# Fitting a nanobody to a TRAF2-like protein

The surface this nanobody covers is a patch of loops and neighboring strands, mixing greasy side chains with serines and aspartates. It belongs to the TNF receptor-associated factor 2-like protein of Paramuricea clavata. Structures and outcomes alike come from computer prediction, with nothing measured in a lab.

Target: MCAKLYMNGDGFGKGSHLSLFFVVMKGDYDALQTWPLQKKITMMLLDQGNGDHMIDAFNSDPQSSSFQRPKSDMNIASGSPLFMPLGSLNNRQYIKDDVMFIKIIVD

Starting nanobody: QVQLQESGGGLVQPGGSLRLSCAASGDFLSINYVGWYRQSPGKQRELVATILDGDRTQHVYSVKGRFTISRENAKNAWYLQMNSLKPEDTGVYYCHAQLLDRRESWGQGTQVTVSS

Co-folded model of the target and the binder:
């Protein structure tokens, strides 16, 4: 798997929001997995101050091509075009010393 | 090609409700995401709400809790339920589709006017 982060947004979020997406990637053990994926995806932008992280979570949609067994290196991304408004980046210490942290939890 | 047609706009008093509809025709199975935009007089077009895979929805803060985007697969239609309308919600509302190949399609718009 991988994550795609768009600092100036993507799709509906372009120019207004930070966009964050989860991508299923082809793997050596795909034949041993149950498809489509039925997992909870939690995506976090960490607050490096008081721990008030930006969190979005969703269950994978079994009807979506994003969660089918990959036919190519990467599936179509699934996630949050409106993960966080760009104007909200200064509300917490999401960026500290030019570093930010993204955490992805797949259950 | 995908064609989008909005309907359901009109004049409503503050605090009132409207339901906008967006009907798709043509190659509508290629639609990935749908969103509603609005353009107030003298302002740029802005996103209002979007519906994603798994019928997940996102709304901009100014309409969160008041507007609800939804989908009806049997009719190839999307809706924006607008409650607790305010004068600042006045504008032309556009249905917008992002296709699986990332191309975009826009409707022609429907006017919403919230006035005493």
């Amino acid at each position: 798997m991988c994550a795609k982060l768009y600092m100036n947004g993507d799709g509906f979020g372009k120019g207004s929001h930070l966009s964050l997406f989860f991508v299923v990637m082809k793997g050596d053990y795909d034949a041993l997995q149950t498809w489509p994926l039925q997992k909870k995806i939690t995506m976090m932008l960490l607050d490096q101050g008081n721990g008030d992280h930006m969190i979005d979570a969703f269950n994978s949609d079994p009807q979506s091509s994003s969660f089918q067994r990959p036919k190519s290196d990467m599936n179509i991304a699934s996630g949050s075009p409106l993960f966080m408004p760009l104007g909200s980046l200064n509300n917490r210490q999401y960026i500290k010393d030019d570093v930010m942290f993204i955490k992805i939890i797949v259950d | 090609q995908v064609q989008l047609q909005e309907s359901g706009g009109g004049l409503v008093q503050p605090g009132g409700s409207l339901r906008l509809s967006c009907a798709a025709s043509g190659d509508f199975l290629s639609i990935n995401y749908v969103g509603w935009y609005r353009q107030s007089p003298g302002k740029q077009r802005e996103l209002v709400a979007t519906i994603l895979d798994g019928d997940r929805t996102q709304h901009v803060y100014s309409v969160k809790g008041r507007f609800t985007i939804s989908r009806e697969n049997a009719k190839n239609a999307w809706y924006l339920q607008m409650n607790s309308l305010k004068p600042e919600d006045t504008g032309v509302y556009y249905c917008h589709a992002q296709l699986l190949d990332r191309r975009e399609s826009w409707g022609q718009g429907t006017q919403v006017t919230v006035s005493s």

Numbering is sequential along each chain, without an antibody scheme. Each step changes the template, the best design so far, which stays in place unless the step improves on it.

## Step 1

Problem: What does N32H+H96K do in CDR1 and CDR3?

Solution: Predicted binding is stronger, and this becomes the template. Asn32 had no steady contact, whereas His32 rests on target Ile76. Lys96 keeps the contact with target Phe12, which binder Gln98 now joins. The extra packing may help, but neither change can be credited alone.

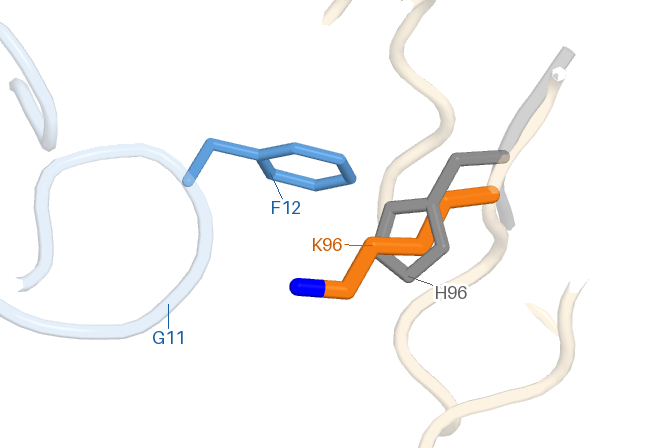
H96K beside Gly11 and Phe12, with the old side chain gray, the new one orange and target residues blue. In every panel, a dashed line is a polar contact in that particular model; the text follows the consensus of the predictions, so the two can differ.

## Step 2

Problem: How does CDR2 take L52H+Q58D?

Solution: The pair is computed to be strongly unfavorable. His52 keeps leucine's contact with target Pro81 and bonds to the Gly79 backbone, but the shorter Asp58 loses glutamine's hydrogen bond to the Leu82 backbone. Binder Asp53 and Arg56 also lose their bonds to target Ser78, and the new polar contacts apparently cannot compensate.

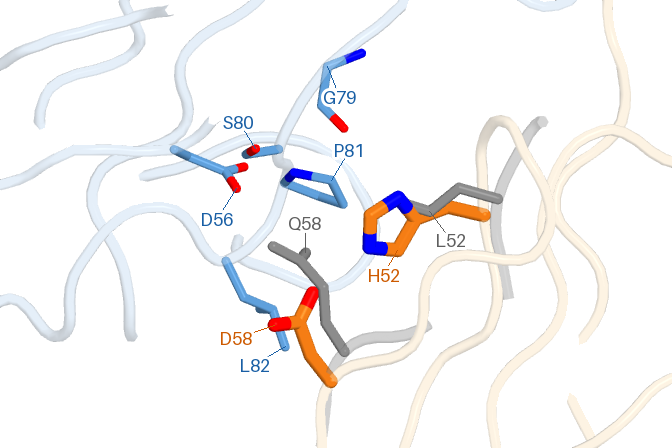
L52H+Q58D near target Gly79, Pro81 and Leu82.

## Step 3

Problem: What follows from Y33H+G35D in CDR1?

Solution: Predicted binding is much weaker. The nanobody sits differently: His33 grazes target His17 and Leu82, and Asp35 grazes Pro85. Tyr33 had lain against target Phe12, with Gly35 just beside it, so a smaller ring and an added charge may suit that greasy spot poorly.

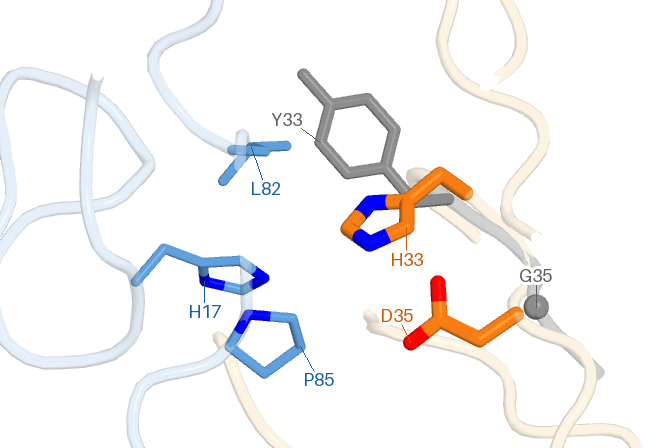
Y33H+G35D near target His17, Leu82 and Pro85, with the old binder laid onto the new pose.

## Step 4

Problem: What about T50V+Q98E, in CDR2 and CDR3?

Solution: These changes are predicted to stabilize the complex and are carried forward. Both positions touch target Phe12 before and after, so the contacts leave the gain unexplained. Valine swaps threonine's hydroxyl for a methyl, plausibly a better neighbor for a ring, though it is not tested alone.

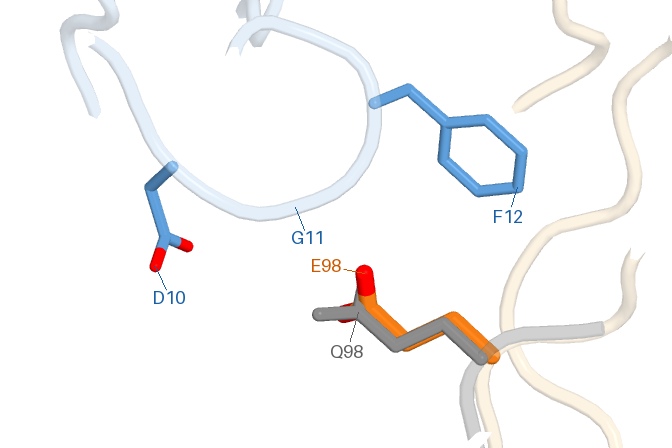
Q98E beside target Asp10, Gly11 and Phe12.

## Step 5

Problem: How does G35A+L52M, in CDR1 and CDR2, compare?

Solution: Predicted binding is weaker. Ala35 presses on target Phe12, which glycine only brushed, and Met52 stays on Pro81. Binder His32 and Tyr33 gain contacts, but Gln58 loses its hydrogen bond to target Ser80. More contact need not mean a better fit.

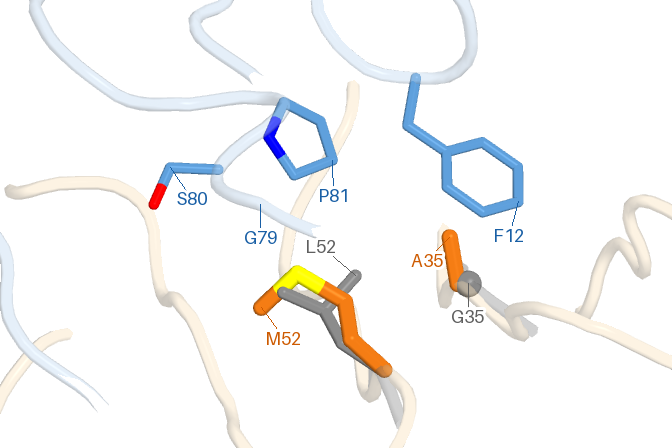
G35A+L52M near target Phe12 and Pro81.

## Step 6

Problem: What does Q58L do in CDR2?

Solution: It is predicted to destabilize the complex greatly. Leucine still touches target Leu82, but cannot make glutamine's hydrogen bonds to Ser80 and the Leu82 backbone. Binder Arg56 also loses its bond to target Ser78. This position seems to need the amide as well as the packing.

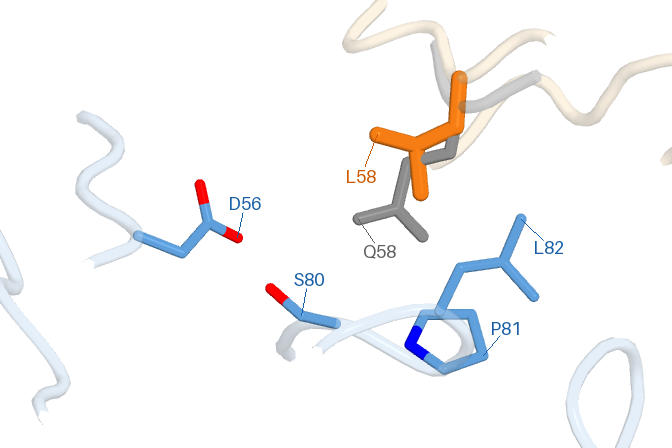
Q58L beside target Ser80, Pro81 and Leu82.

## Step 7

Problem: What comes of D53S+E98D in CDR2 and CDR3?

Solution: The combination is computed to be unfavorable. Asp98 still reaches target Phe12, but Ser53 trades aspartate's hydrogen bond to Ser78 for contact with Asp61. Binder Arg56 and Gln58 lose their bonds to the target serines, a loss that Arg56's new salt bridge with target Asp56 apparently fails to offset.

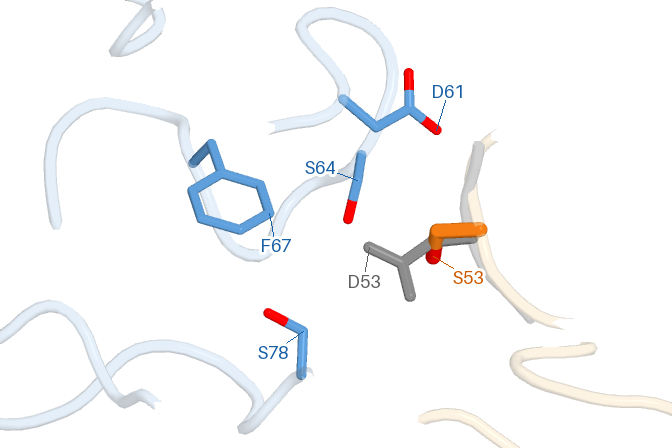
D53S near target Asp61 and Ser78.

## Step 8

Problem: How does CDR1 respond to G35S?

Solution: Predicted binding is far weaker. No reliable pose emerges, so new contacts cannot be read. Gly35 lies at the edge of target Phe12, where even a small side chain may crowd the ring.

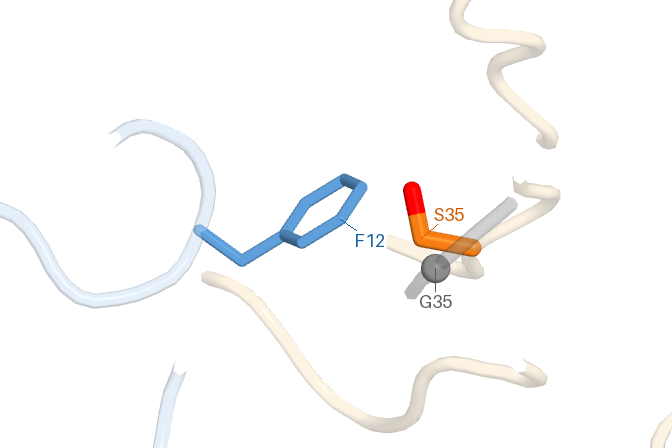
G35S with target Phe12.

## Step 9

Problem: Where does R56H+E98G, in CDR2 and CDR3, lead?

Solution: The result is computed to be highly unfavorable. His56 keeps the contact with target Phe58 and bonds to Asp56, but lacks arginine's bonds to Ser78 and the Gly79 backbone. Gly98, having no side chain, hardly reaches target Phe12. Either loss could matter.

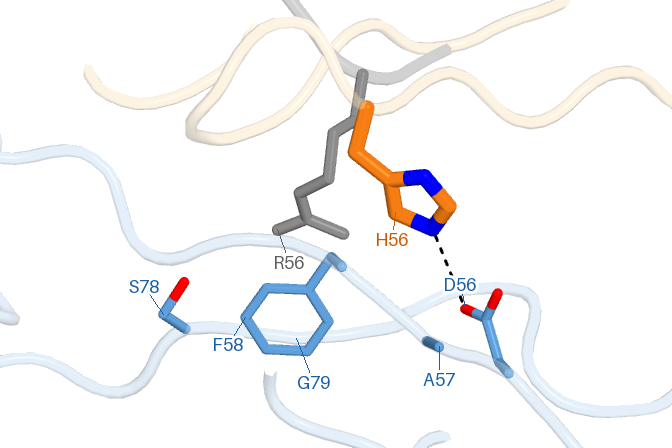
R56H near target Asp56, Phe58 and Ser78.

## Step 10

Problem: What happens with D53E+K96H, which restores the original CDR3 histidine?

Solution: The pair is predicted to destabilize the complex. Glu53, one carbon longer, touches target Ser78 without aspartate's hydrogen bond, and binder Arg56 loses its bond there too. His96 stays on target Phe12 while Glu98 slips off. Keeping the charge at 53 may not be enough.

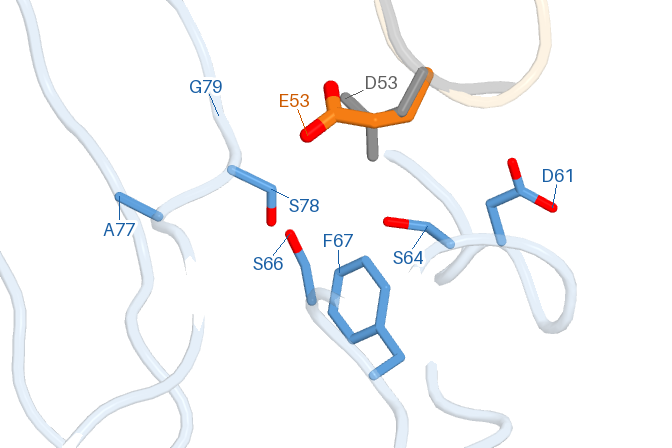
D53E near target Asp61 and Ser78.

## Step 11

Problem: How does Y33F+G35F fare in CDR1?

Solution: Predicted binding is much weaker, and the pose is too uncertain to interpret. Position 33 keeps a ring, so added bulk at 35, next to target Phe12, is the likelier cause, though the two are not separated.

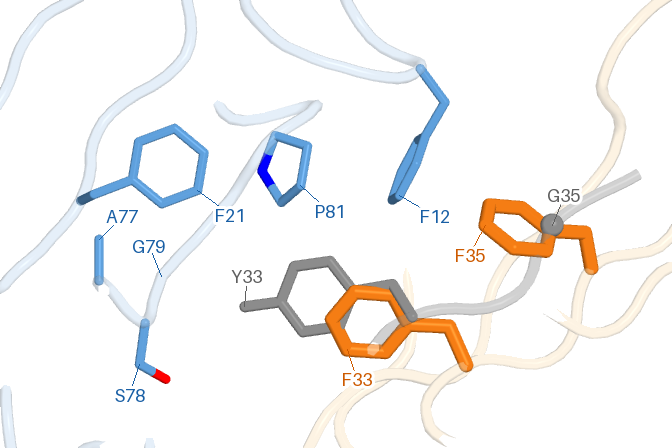
Y33F+G35F near target Phe12, Phe21 and Pro81.

## Step 12

Problem: What is the effect of R56K in CDR2?

Solution: This change is computed to be very unfavorable. Lysine forms a salt bridge with target Asp56, but gives up the contact with Phe58 and the bonds to Ser78 and Gly79. Binder Asp53 also ends up near the like-charged target Asp61. Arginine's flat, multi-donor tip seems to matter beyond its charge.

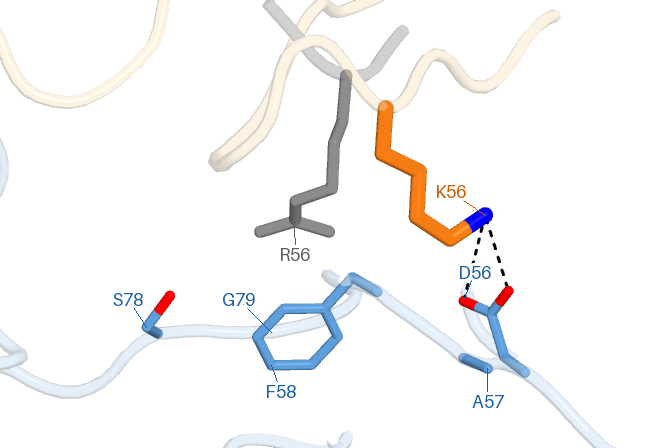
R56K near target Asp56, Phe58 and Ser78.

## Step 13

Problem: What does D53P+L100S do in CDR2 and CDR3?

Solution: It is predicted to destabilize the complex severely, leaving no trustworthy pose. Proline cannot reproduce aspartate's hydrogen bond to target Ser78, and serine lacks the greasy bulk that Leu100 lays on target Ile76. Both may contribute.

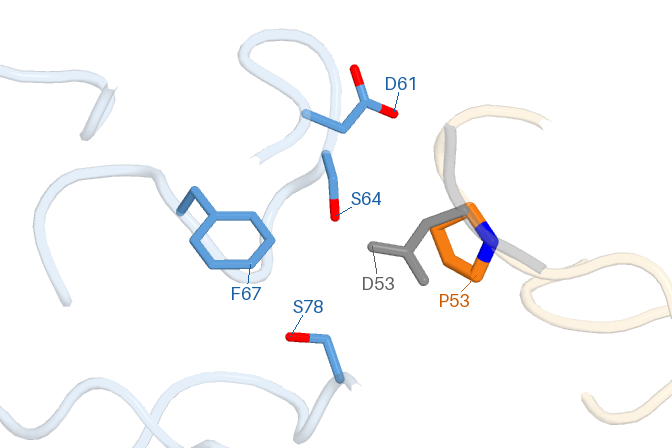
D53P near target Asp61 and Ser78.

## Step 14

Problem: And L52P+R102D, in the same two loops?

Solution: Predicted binding is far weaker, with no dependable placement of the nanobody. Arg102 had formed a salt bridge with target Asp10, which aspartate would repel. Proline may also distort the stretch where Leu52 meets target Pro81.

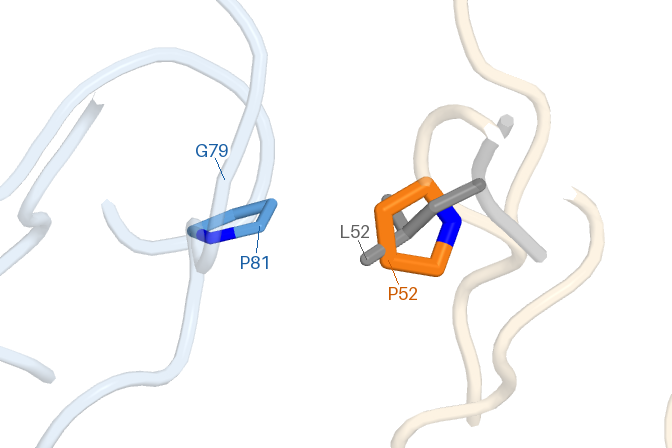
L52P near target Gly79 and Pro81.

## Step 15

Problem: How does H32Q+R102Y, in CDR1 and CDR3, turn out?

Solution: The pair is computed to be strongly unfavorable. Gln32 skims target Ile76, much as histidine does in the template. Tyr102 finds no lasting partner, so the salt bridge to target Asp10 is gone, and binder Leu100 leaves Ile76. The missing bridge is a plausible cause.

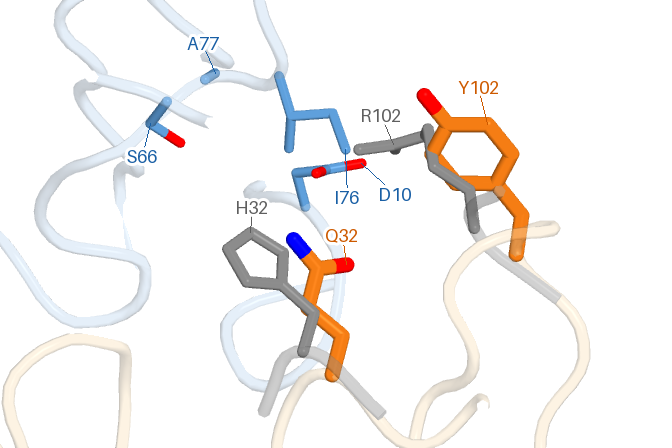
H32Q+R102Y near target Asp10, Ile76 and Ala77.

## Step 16

Problem: What should we expect from G35Q+R102L, in CDR1 and CDR3?

Solution: Predicted binding is much weaker, and the pose remains unresolved. Glutamine adds bulk beside target Phe12, while leucine has no charge to pair with target Asp10. Either could be responsible.

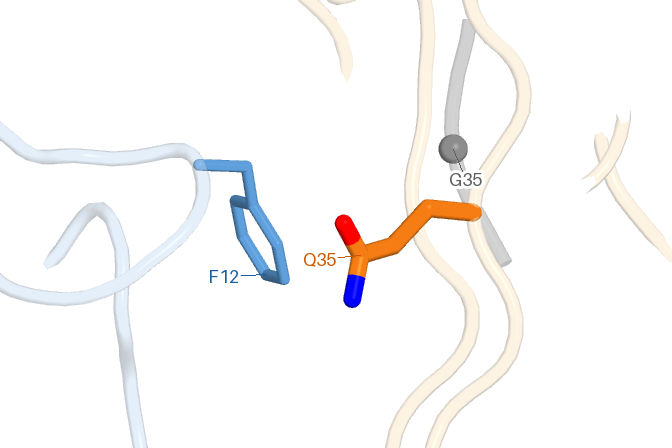
G35Q with target Phe12.

## Step 17

Problem: What results from L52H+K96R in CDR2 and CDR3?

Solution: These changes are predicted to destabilize the complex greatly. Arg96 stays on target Phe12, and His52 on Pro81 with an added bond to the Gly79 backbone. As in step 2, binder Asp53 and Arg56 lose their bonds to target Ser78, and Gly54 its bond to Asp61. The repetition suggests that His52 disturbs its neighbors.

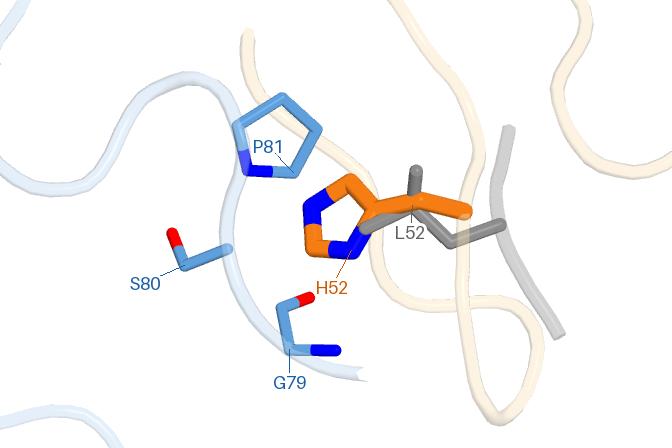
L52H beside target Gly79, Ser80 and Pro81.

## Step 18

Problem: What does Y33W do in CDR1?

Solution: It is computed to be favorable and joins the template. Tyrosine lay against target Phe12; tryptophan keeps that contact and also reaches Phe21, Ser78 and Pro81, while binder His32 settles on target Ile76. The broader ring probably fills space that tyrosine left open.

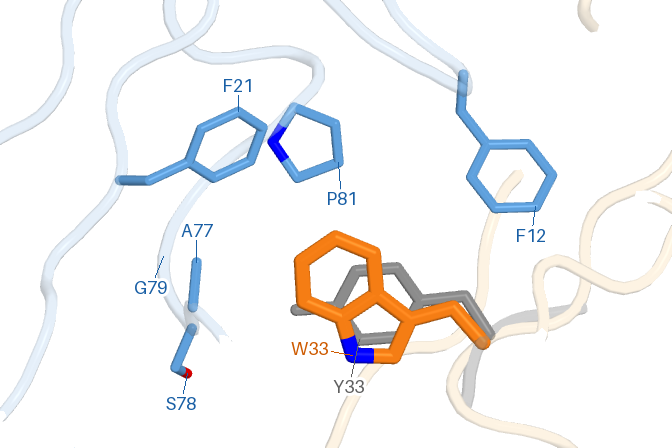
Y33W among target Phe12, Phe21, Ser78 and Pro81.

## What this target wants

The best design carries N32H+Y33W+T50V+H96K+Q98E. Its predicted binding is far stronger than the starting nanobody's, and its interface is modelled with confidence.

Final nanobody: QVQLQESGGGLVQPGGSLRLSCAASGDFLSIHWVGWYRQSPGKQRELVAVILDGDRTQHVYSVKGRFTISRENAKNAWYLQMNSLKPEDTGVYYCKAELLDRRESWGQGTQVTVSS

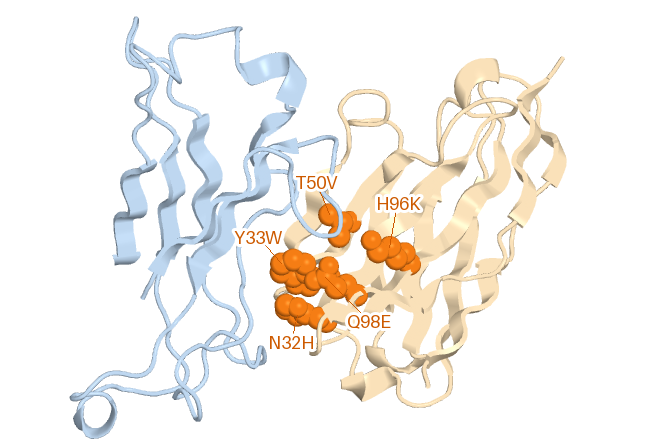
The final complex, with the target pale blue, the binder pale orange and side chains that differ from the start as orange spheres.

The predictions favor enclosing target Phe12 with binder Trp33, Val50, Lys96, Glu98 and the framework residues Tyr37 and Leu47. Position 33 does best with a large aromatic ring, while 35 is best left as glycine: every variant with a side chain there fares worse, though only serine is tested alone.

In CDR2, they favor greasy Leu52 on target Pro81 and a precise set of hydrogen bonds: Asp53 to Ser78, the Gly54 backbone to Asp61, Arg56 to Ser78 and Gly79, and Gln58 to Ser80 and Leu82. Elsewhere, the favored design sets His32 and Leu100 against target Ile76, and a positive Arg102 opposite target Asp10.

The modelled results argue against crowding position 35, losing the charge at 102, or trading the CDR2 hydrogen bonds for other contacts, even through a swap as modest as arginine to lysine.